Researcher: How does a binder grip a surface where a few greasy side chains lie among many carboxylates, which are costly to pull out of water? That is the problem at this site on bacterial acyl carrier protein.

The target sequence is: MSDNSIEEKVRSIIVDQLGVESDKVTADAKFIEDLGADSLDTVELVMAFEENFDIEVPDEEAEKLQSVADVVAYIEKVQG

The starting nanobody is: EVQLVESGGGLVQPGGSLRLSCAASGRISDFYALAWYRQAPGKGRELVAGITSKGRTAYADSVKGRFTISRDNAKNTLYLQMNSLRPEDTAVYYCVAKWRAPPGYPPPRGGFVFYWGQGTLVTVSS

Here is the predicted structure of the unmutated complex.
């Protein structure tokens, strides 16, 4: 699966879930520090990623997913 | 319309415990997420703890290890167990339900609807 299609889907989910402008959702953008998410928003995001990519994210892995790039890297690893 | 009613607040000494309850008129299993927020005097509202429809929990750093969020779908009740209470936990605690409107339903702007209870006061003081 190409890096670009996963990233586009990840960014779309983030825009929908957080209600942020798409141009603010950069690869390095951090959910809490840069996109205004709180800790509940981050667990809601993980739930959305699990459903949209048909994956499971263990709690210890979920805690490491702080940015768009972190999420893309994780999905590529588990689906790859 | 959904109504949320908090109970269990009160005065407690530092180091003590309280258990907050939130009774809901709608099914809590139908919500996208449920949460407790709090507001201390002169401050804004802040997240305390949340639980998603799939059961994953989140906590503010200031309460991790001391507070536990849970729900009982059969009793239609959300709980917050608060242990090792500190004076800085003094606040009005609000039960919050987050609902995602289905497609075609006339939604509020932003795609999510938040239902708030009226709050229950917790005072931690010697």
């Amino acid at each position: 699966m190409s890096d670009n299609s996963i990233e586009e889907k990840v960014r779309s989910i983030i825009v929908d879930q957080l209600g942020v402008e798409s141009d603010k959702v950069t690869a390095d953008a951090k959910f809490i520090e840069d996109l205004g998410a709180d800790s509940l928003d981050t667990v809601e995001l993980v739930m959305a990623f699990e459903e949209n990519f048909d994956i499971e994210v263990p709690d210890e892995e979920a805690e490491k997913l702080q940015s768009v790039a972190d999420v893309v890297a994780y999905i590529e690893k588990v689906q790859g | 319309e959904v109504q949320l009613v908090e109970s269990g607040g009160g005065l407690v000494q530092p180091g003590g415990s309280l258990r907050l309850s939130c009774a809901a008129s709608g099914r809590i299993s139908d919500f996208y997420a449920l949460a407790w927020y709090r507001q201390a005097p002169g401050k804004g509202r802040e997240l305390v703890a949340g639980i998603t429809s799939k059961g994953r929990t989140a906590y503010a750093d200031s309460v991790k290890g001391r507070f536990t969020i849970s729900r009982d779908n059969a009793k239609n009740t959300l709980y917050l167990q608060m242990n090792s209470l500190r004076p800085e936990d003094t606040a009005v605690y609000y039960c919050v339900a987050k609902w995602r409107a289905p497609p075609g339903y006339p939604p509020p702007r932003g795609g999510f609807v938040f239902y708030w209870g009226q709050g229950t006061l917790v005072t931690v003081s010697s």

Modeller: Every structure and outcome here is computed rather than measured, with binding judged from predicted complexes and their interfaces. Numbering runs sequentially along each chain, not by an antibody scheme.

The largely helical site presents L40, V43 and M47 amid acidic residues. The nanobody meets it with all three CDR loops and framework residue L47. Each step starts from the parent sequence, the best design so far, and only improvements are carried forward.

Researcher: Take T to Y at position 52 with S to F at position 53, both in CDR2. T52 rests against target V43, E44 and M47, while S53 only grazes M47. Does the nanobody then bind more or less avidly?

Modeller: Far less avidly, the prediction suggests. No reliable bound arrangement emerges. Two aromatic rings may crowd the target helix, but neither can be blamed alone.

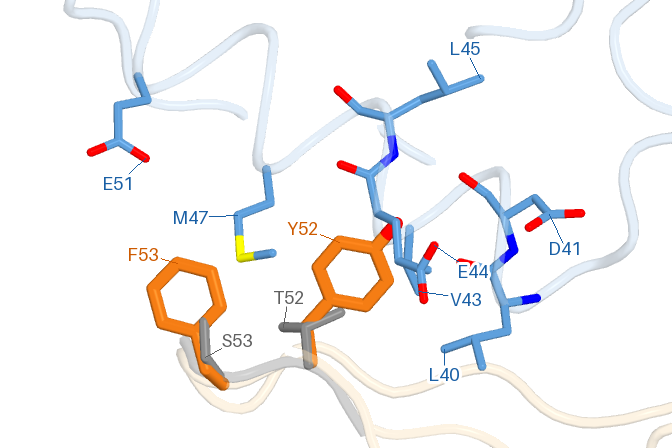
T to Y at position 52 and S to F at position 53, overlaid on the parent pose near target V43, E44 and M47, with old side chains gray, new ones orange and target residues blue. The close-ups each come from a single predicted structure, whose polar contacts are dashed; the text counts only contacts that most of the models share.

Researcher: Pair T to R at position 52 with R to Y at position 100. T52 has those same contacts, and R100, in CDR3, forms a salt bridge with target D16 and a hydrogen bond to Q17. Does this tend to improve or spoil binding?

Modeller: It spoils predicted binding badly. The complex is too uncertain to read contacts from. Crowding at 52, the loss of charge at 100, or both could be responsible.

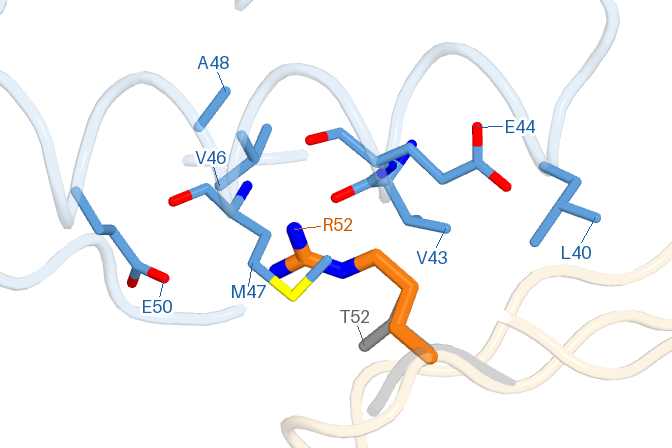
T to R at position 52, overlaid on the parent pose near target V43, E44 and M47.

Researcher: Consider S to K at position 53, where serine just brushes target M47. Is this a worse binder than the parent sequence?

Modeller: No, it is predicted to bind better, so K53 is kept. Lysine lies against target M47. Binder Y32 gains a hydrogen bond to the target's E44 backbone, binder K54 pairs with target E50, and binder F112 meets target Q17, though binder A33 leaves target L40. Lysine's hydrocarbon stem probably suits methionine, while its charge suits the acidic surroundings.

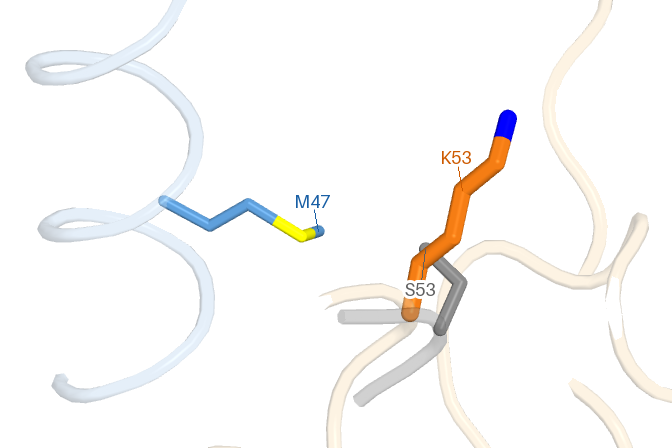
S to K at position 53, beside target M47.

Researcher: Now Y to L at position 32 with R to M at position 100. Y32, in CDR1, touches target Q17, E44 and M47, hydrogen bonding to Q17 and the E44 backbone. R100 pairs with target D16. A better or a worse binder?

Modeller: A far worse one, by prediction, with no dependable pose. Both new side chains are nonpolar, so lost polar contacts are a plausible cause, though their shares cannot be separated.

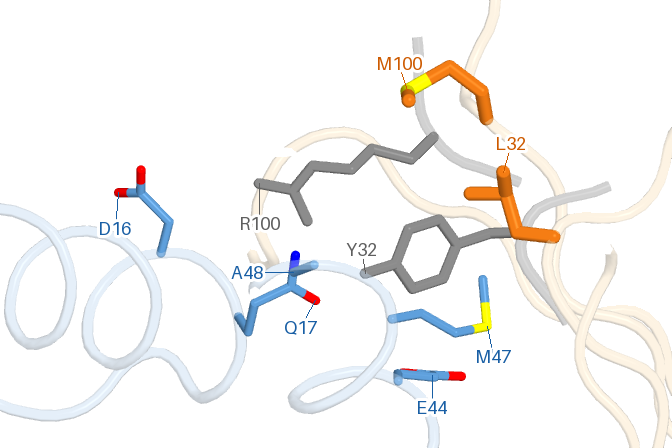
Y to L at position 32 and R to M at position 100, near target D16, Q17, E44 and M47.

Researcher: What about R to A at position 56? This CDR2 arginine lies on target V43, forms salt bridges with E50 and D59, and hydrogen bonds to the V57 backbone. Is the variant a weaker or stronger partner?

Modeller: Weaker, it appears from the prediction. Alanine scarcely reaches target V43, and the missing polar contacts probably explain the decline.

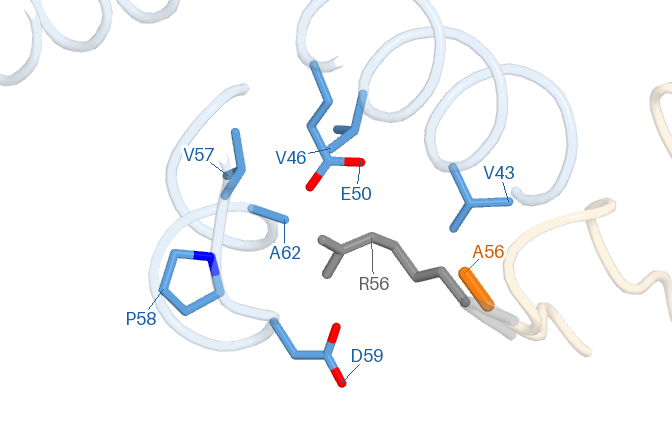
R to A at position 56, near target V43, E50, V57 and D59.

Researcher: Take K to R at position 54 with P to D at position 108. K54 touches target M47 and pairs with E50, while P108, in CDR3, has no lasting target contact. Is binding more or less avid?

Modeller: More avid, as modelled, and both replacements join the parent sequence. R54 stays on target M47 and bridges E50 and E51, while binder R109 gains a salt bridge to target D41. Arginine's broad charged tip may help, or D108 may reposition its loop; this step cannot say which.

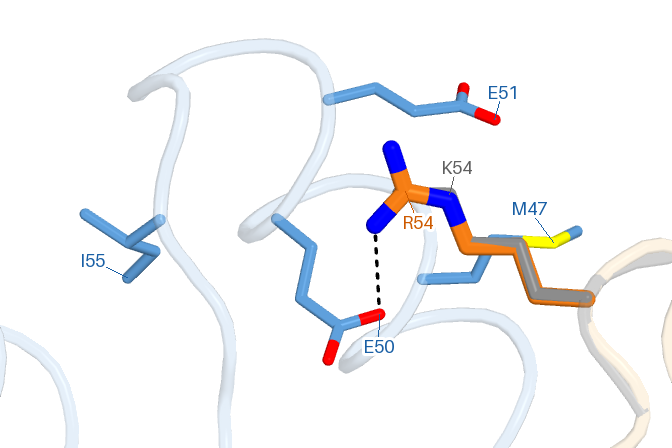
K to R at position 54, near target M47, E50 and E51.

Researcher: Does R to Y at position 56 improve or spoil binding? The arginine still engages target V43, E50, D59 and the V57 backbone.

Modeller: It is expected to spoil it severely. No convincing pose remains. Tyrosine loses the charge, as alanine does, and its rigid ring may also fit poorly.

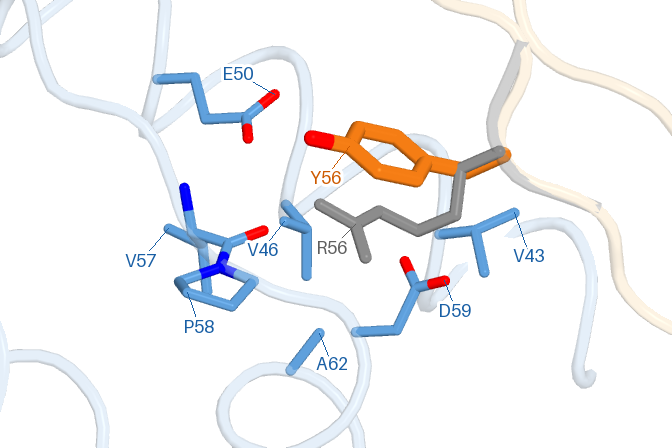
R to Y at position 56, overlaid on the parent pose near target V43, E50 and D59.

Researcher: In CDR3, combine K to Y at position 98 with G to Y at position 110. K98 bridges target D41 and E44 and leans on E44, while G110 skims target D16 through G19. Is this worse than the parent sequence?

Modeller: Yes, predicted binding is far worse, and the nanobody cannot be placed reliably. Removing a charge between two acids could do that, as could putting a ring where glycine fits.

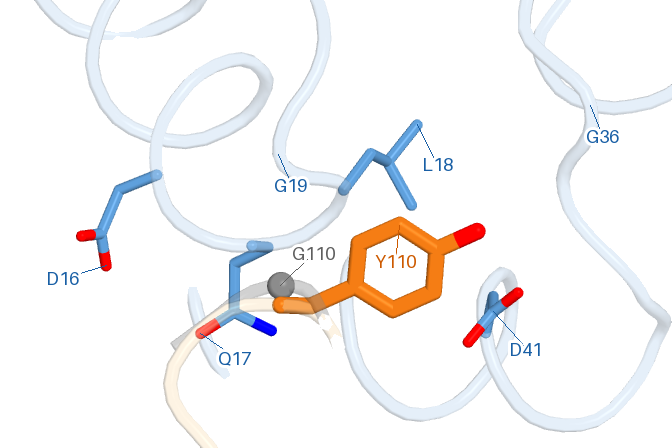
G to Y at position 110, overlaid on the parent pose near target D16, Q17, L18 and G19.

Researcher: Next comes G to S at position 50 with F to N at position 112. G50, in CDR2, hardly touches target L40, and F112, in CDR3, rests on target Q17. Does that make a better or a worse binder?

Modeller: A much worse binder, computationally. Without a trustworthy pose, lost aromatic packing and crowding near target L40 are only candidate explanations.

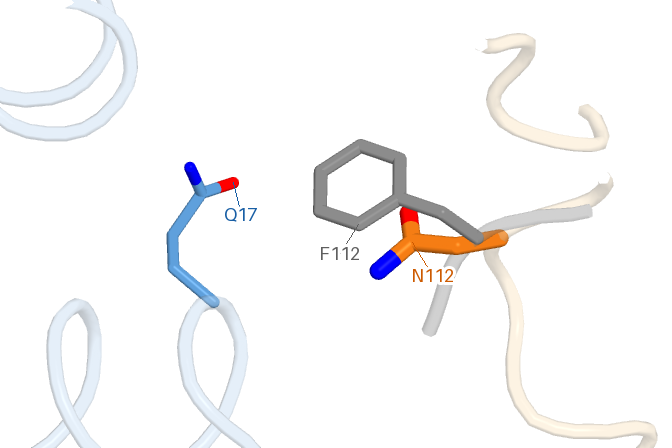
F to N at position 112, overlaid on the parent pose beside target Q17.

Researcher: Consider Y to F at position 32 with G to A at position 110. Y32 hydrogen bonds to target Q17 and the E44 backbone and contacts E44 and M47. G110 lightly touches target D16 through G19. A weaker or stronger partner?

Modeller: Far weaker, the prediction indicates. F32 contacts target Q17, E44 and M47 without the hydrogen bonds, and A110 presses on target Q17 and L18. Binder R54 loses its bridge to target E51, and binder Y59 its backbone hydrogen bond to target S39. The missing hydroxyl, the added methyl, or both may be at fault.

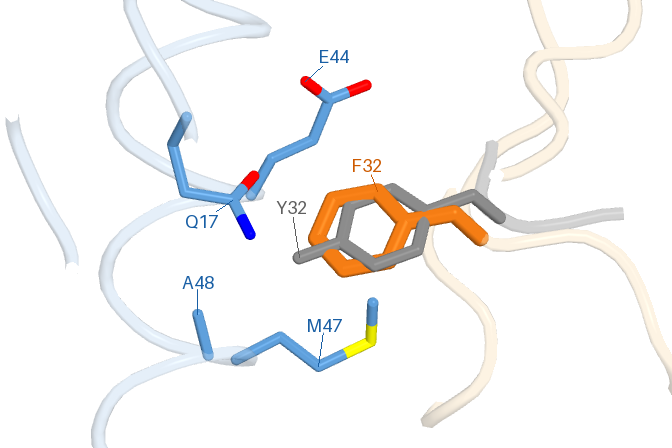
Y to F at position 32, near target Q17, E44 and M47.

Researcher: After Y to R at position 32, starting from those same tyrosine contacts, does the nanobody bind more or less avidly?

Modeller: More avidly, by prediction, so R32 enters the parent sequence. It lies on target M47 and forms a salt bridge with E51. Binder R109 now touches target L18 and hydrogen bonds to its backbone, and binder F112 reaches target D16. Binder R54 gives up target E51, and binder R100 its hydrogen bond to target Q17. The ring seems dispensable when its successor supplies both packing and a polar contact.

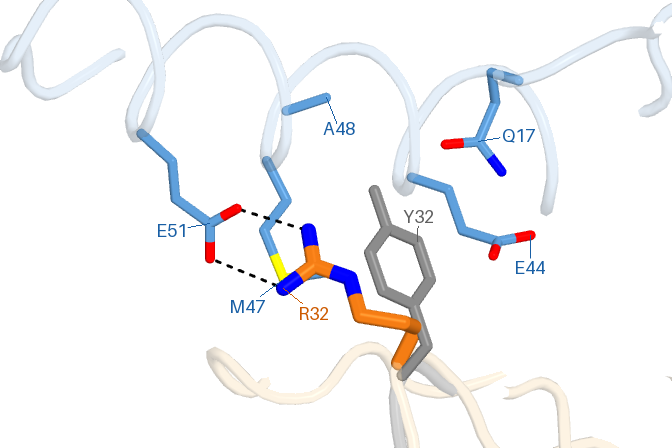
Y to R at position 32, near target Q17, E44, M47 and E51.

Researcher: R54 now touches target M47 and pairs with E50. Does R to N at position 54 tend to improve or spoil binding?

Modeller: It seems to do neither in the prediction, so R54 stays. Asparagine still touches target M47 and hydrogen bonds to E50, suggesting that a neutral polar group can serve here.

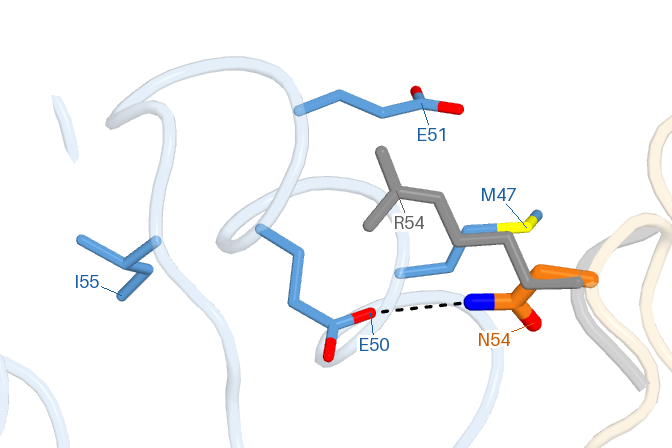
R to N at position 54, near target M47, E50 and E51.

Researcher: Take A to I at position 58, where the CDR2 alanine sits against target S39 and V43. Is it a worse binder than the parent sequence?

Modeller: Yes, far worse as modelled. Isoleucine keeps both neighbours, while binder Y37 gains a hydrogen bond to target D38 and binder L47 meets target S39. However, binder R109 stops packing against target L18, and binder G111 and F112 lose their contacts with target D16. The extra bulk may tilt the nanobody and loosen CDR3.

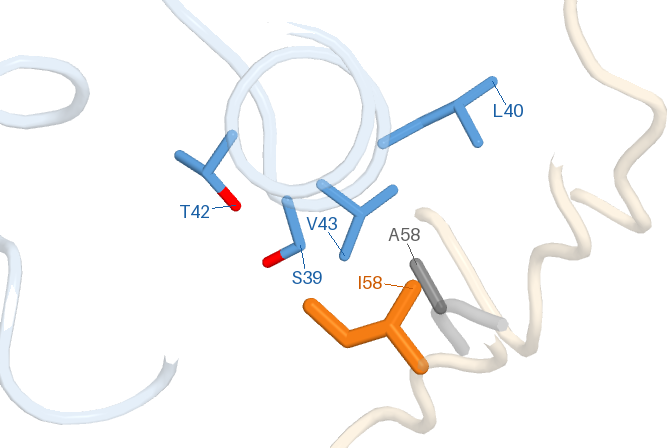
A to I at position 58, near target S39, L40 and V43.

Researcher: Combine A to W at position 35 with R to F at position 56. A35, in CDR1, grazes target L40, and R56 holds target V43, E50, V57 and D59. A better or a worse binder?

Modeller: A far worse one is predicted, with no credible docking. Phenylalanine cannot reproduce arginine's polar contacts, and tryptophan may add crowding, but their effects are not separated.

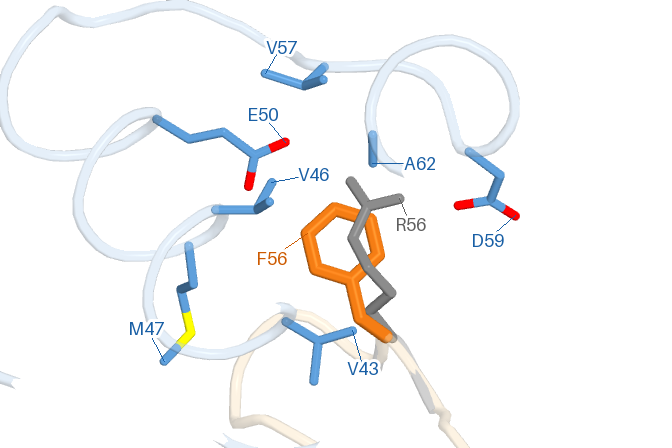
R to F at position 56, overlaid on the parent pose near target V43, E50 and D59.

Researcher: K53 lies against target M47. Does K to W at position 53 give a weaker or stronger partner?

Modeller: Weaker, according to the prediction. Tryptophan also contacts target M47, as binder R56 now does, but binder R32, A33 and T52 lose their packing on target M47, E44 and V43, respectively. The ring may displace its neighbours, and it removes a positive charge.

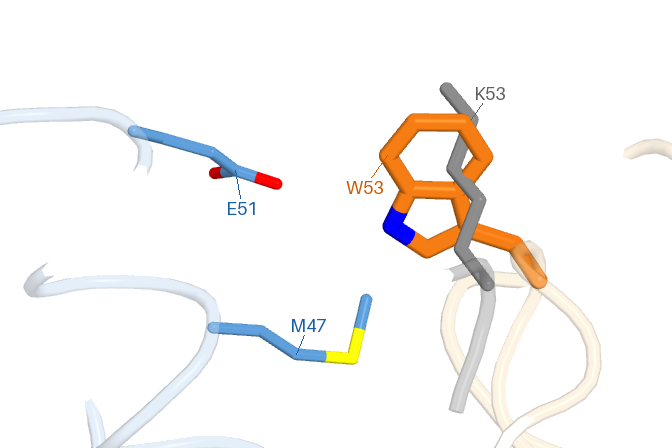
K to W at position 53, near target M47 and E51.

Researcher: Now G to L at position 50 with R to K at position 56. G50 just brushes target L40, while R56 bridges target E50 and D59 and contacts V43 and the V57 backbone. Is binding more or less avid?

Modeller: Far less avid, as computed, and the pose is unresolved. Lysine keeps the charge but may lack arginine's reach and hydrogen bonding. Equally, leucine may not fit at 50.

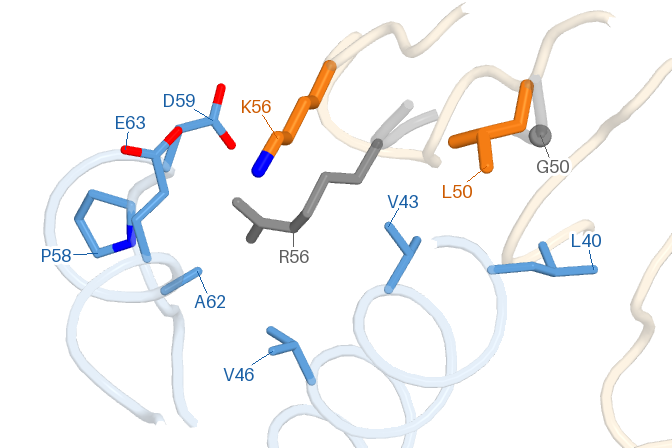
R to K at position 56 and G to L at position 50, near target L40, V43 and D59.

Researcher: Does Y to D at position 59 improve or spoil binding? This CDR2 tyrosine makes only glancing contact with target S39.

Modeller: Neither, the prediction suggests, so Y59 stays. The new aspartate hydrogen bonds to target S39 through its own backbone, which needs no particular side chain.

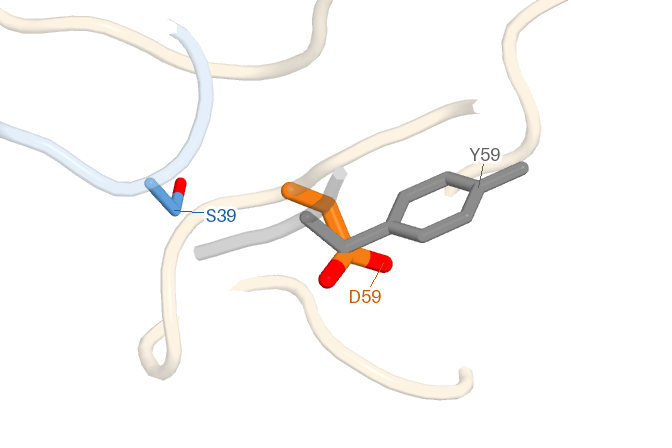
Y to D at position 59, beside target S39.

Researcher: And Y to A at position 59, from that same slight contact with target S39? Is it worse than the parent sequence?

Modeller: No, predicted binding is about the same, and the parent sequence stands. Alanine makes the same backbone hydrogen bond, so this side chain probably matters little.

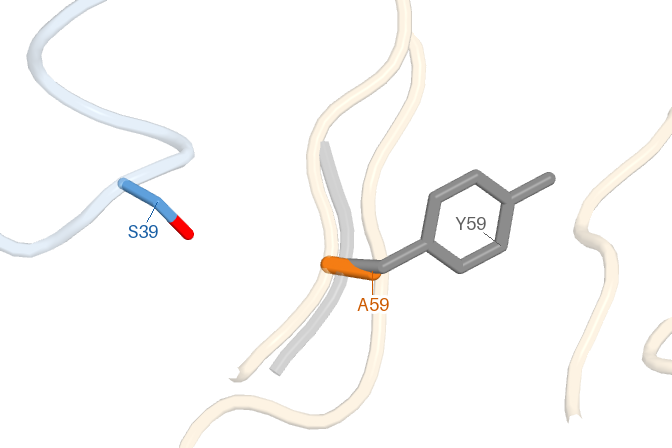
Y to A at position 59, beside target S39.

Researcher: Take K to Y at position 98 by itself. The lysine pairs with target D41 and E44 and lies against E44. A better or a worse binder?

Modeller: A far worse binder, by prediction, and it is not kept. No reliable complex emerges, even with G110 intact. Tyrosine probably leaves those carboxylates without their countercharge, and its bulk may add to the damage.

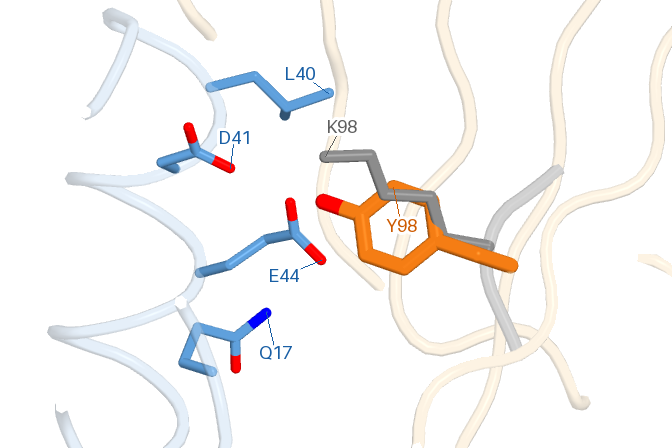
K to Y at position 98, overlaid on the parent pose near target D41 and E44.

Researcher: Which design is best overall?

Modeller: The one carrying Y to R at position 32, S to K at position 53, K to R at position 54 and P to D at position 108. It is predicted to bind far better than the starting nanobody, with a confidently modelled interface.

Its sequence is: EVQLVESGGGLVQPGGSLRLSCAASGRISDFRALAWYRQAPGKGRELVAGITKRGRTAYADSVKGRFTISRDNAKNTLYLQMNSLRPEDTAVYYCVAKWRAPPGYPPDRGGFVFYWGQGTLVTVSS

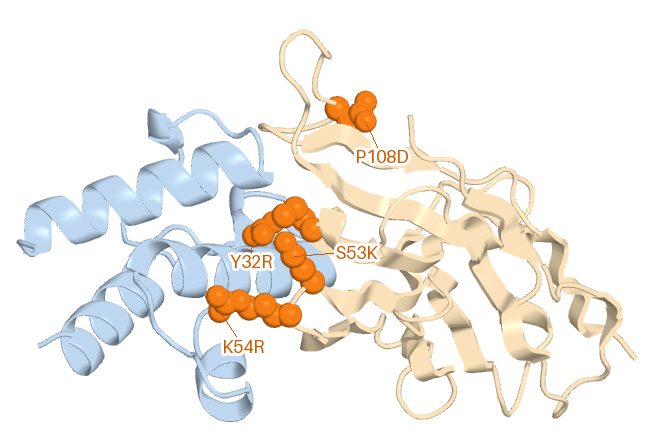
The whole final complex, with the target pale blue, the binder pale orange and side chains that differ from the start as orange spheres.

Researcher: What does this target want from a binder?

Modeller: The predictions favor long, positively charged side chains whose tips reach the target's acids and whose stems can cover its hydrophobic residues. The clearest cases are binder R56, against target E50 and D59, and binder K98, against target D41 and E44. Binder R32 and K53 both help around target M47, with R32 also reaching target E51. In CDR3, R100 and R109 pair with target D16 and D41, and F112 rests on target D16 and Q17, though no step isolates their contributions.

Charge is not needed everywhere: binder position 54 accepts asparagine, and 59 accepts aspartate or alanine. The predictions favor a small residue at binder position 58 and, less certainly because those replacements come in pairs, at 35, 50, 52 and 110. They disfavor adding bulk where the surfaces already meet, and trading the positive charge at 53, 56 or 98 for an aromatic ring.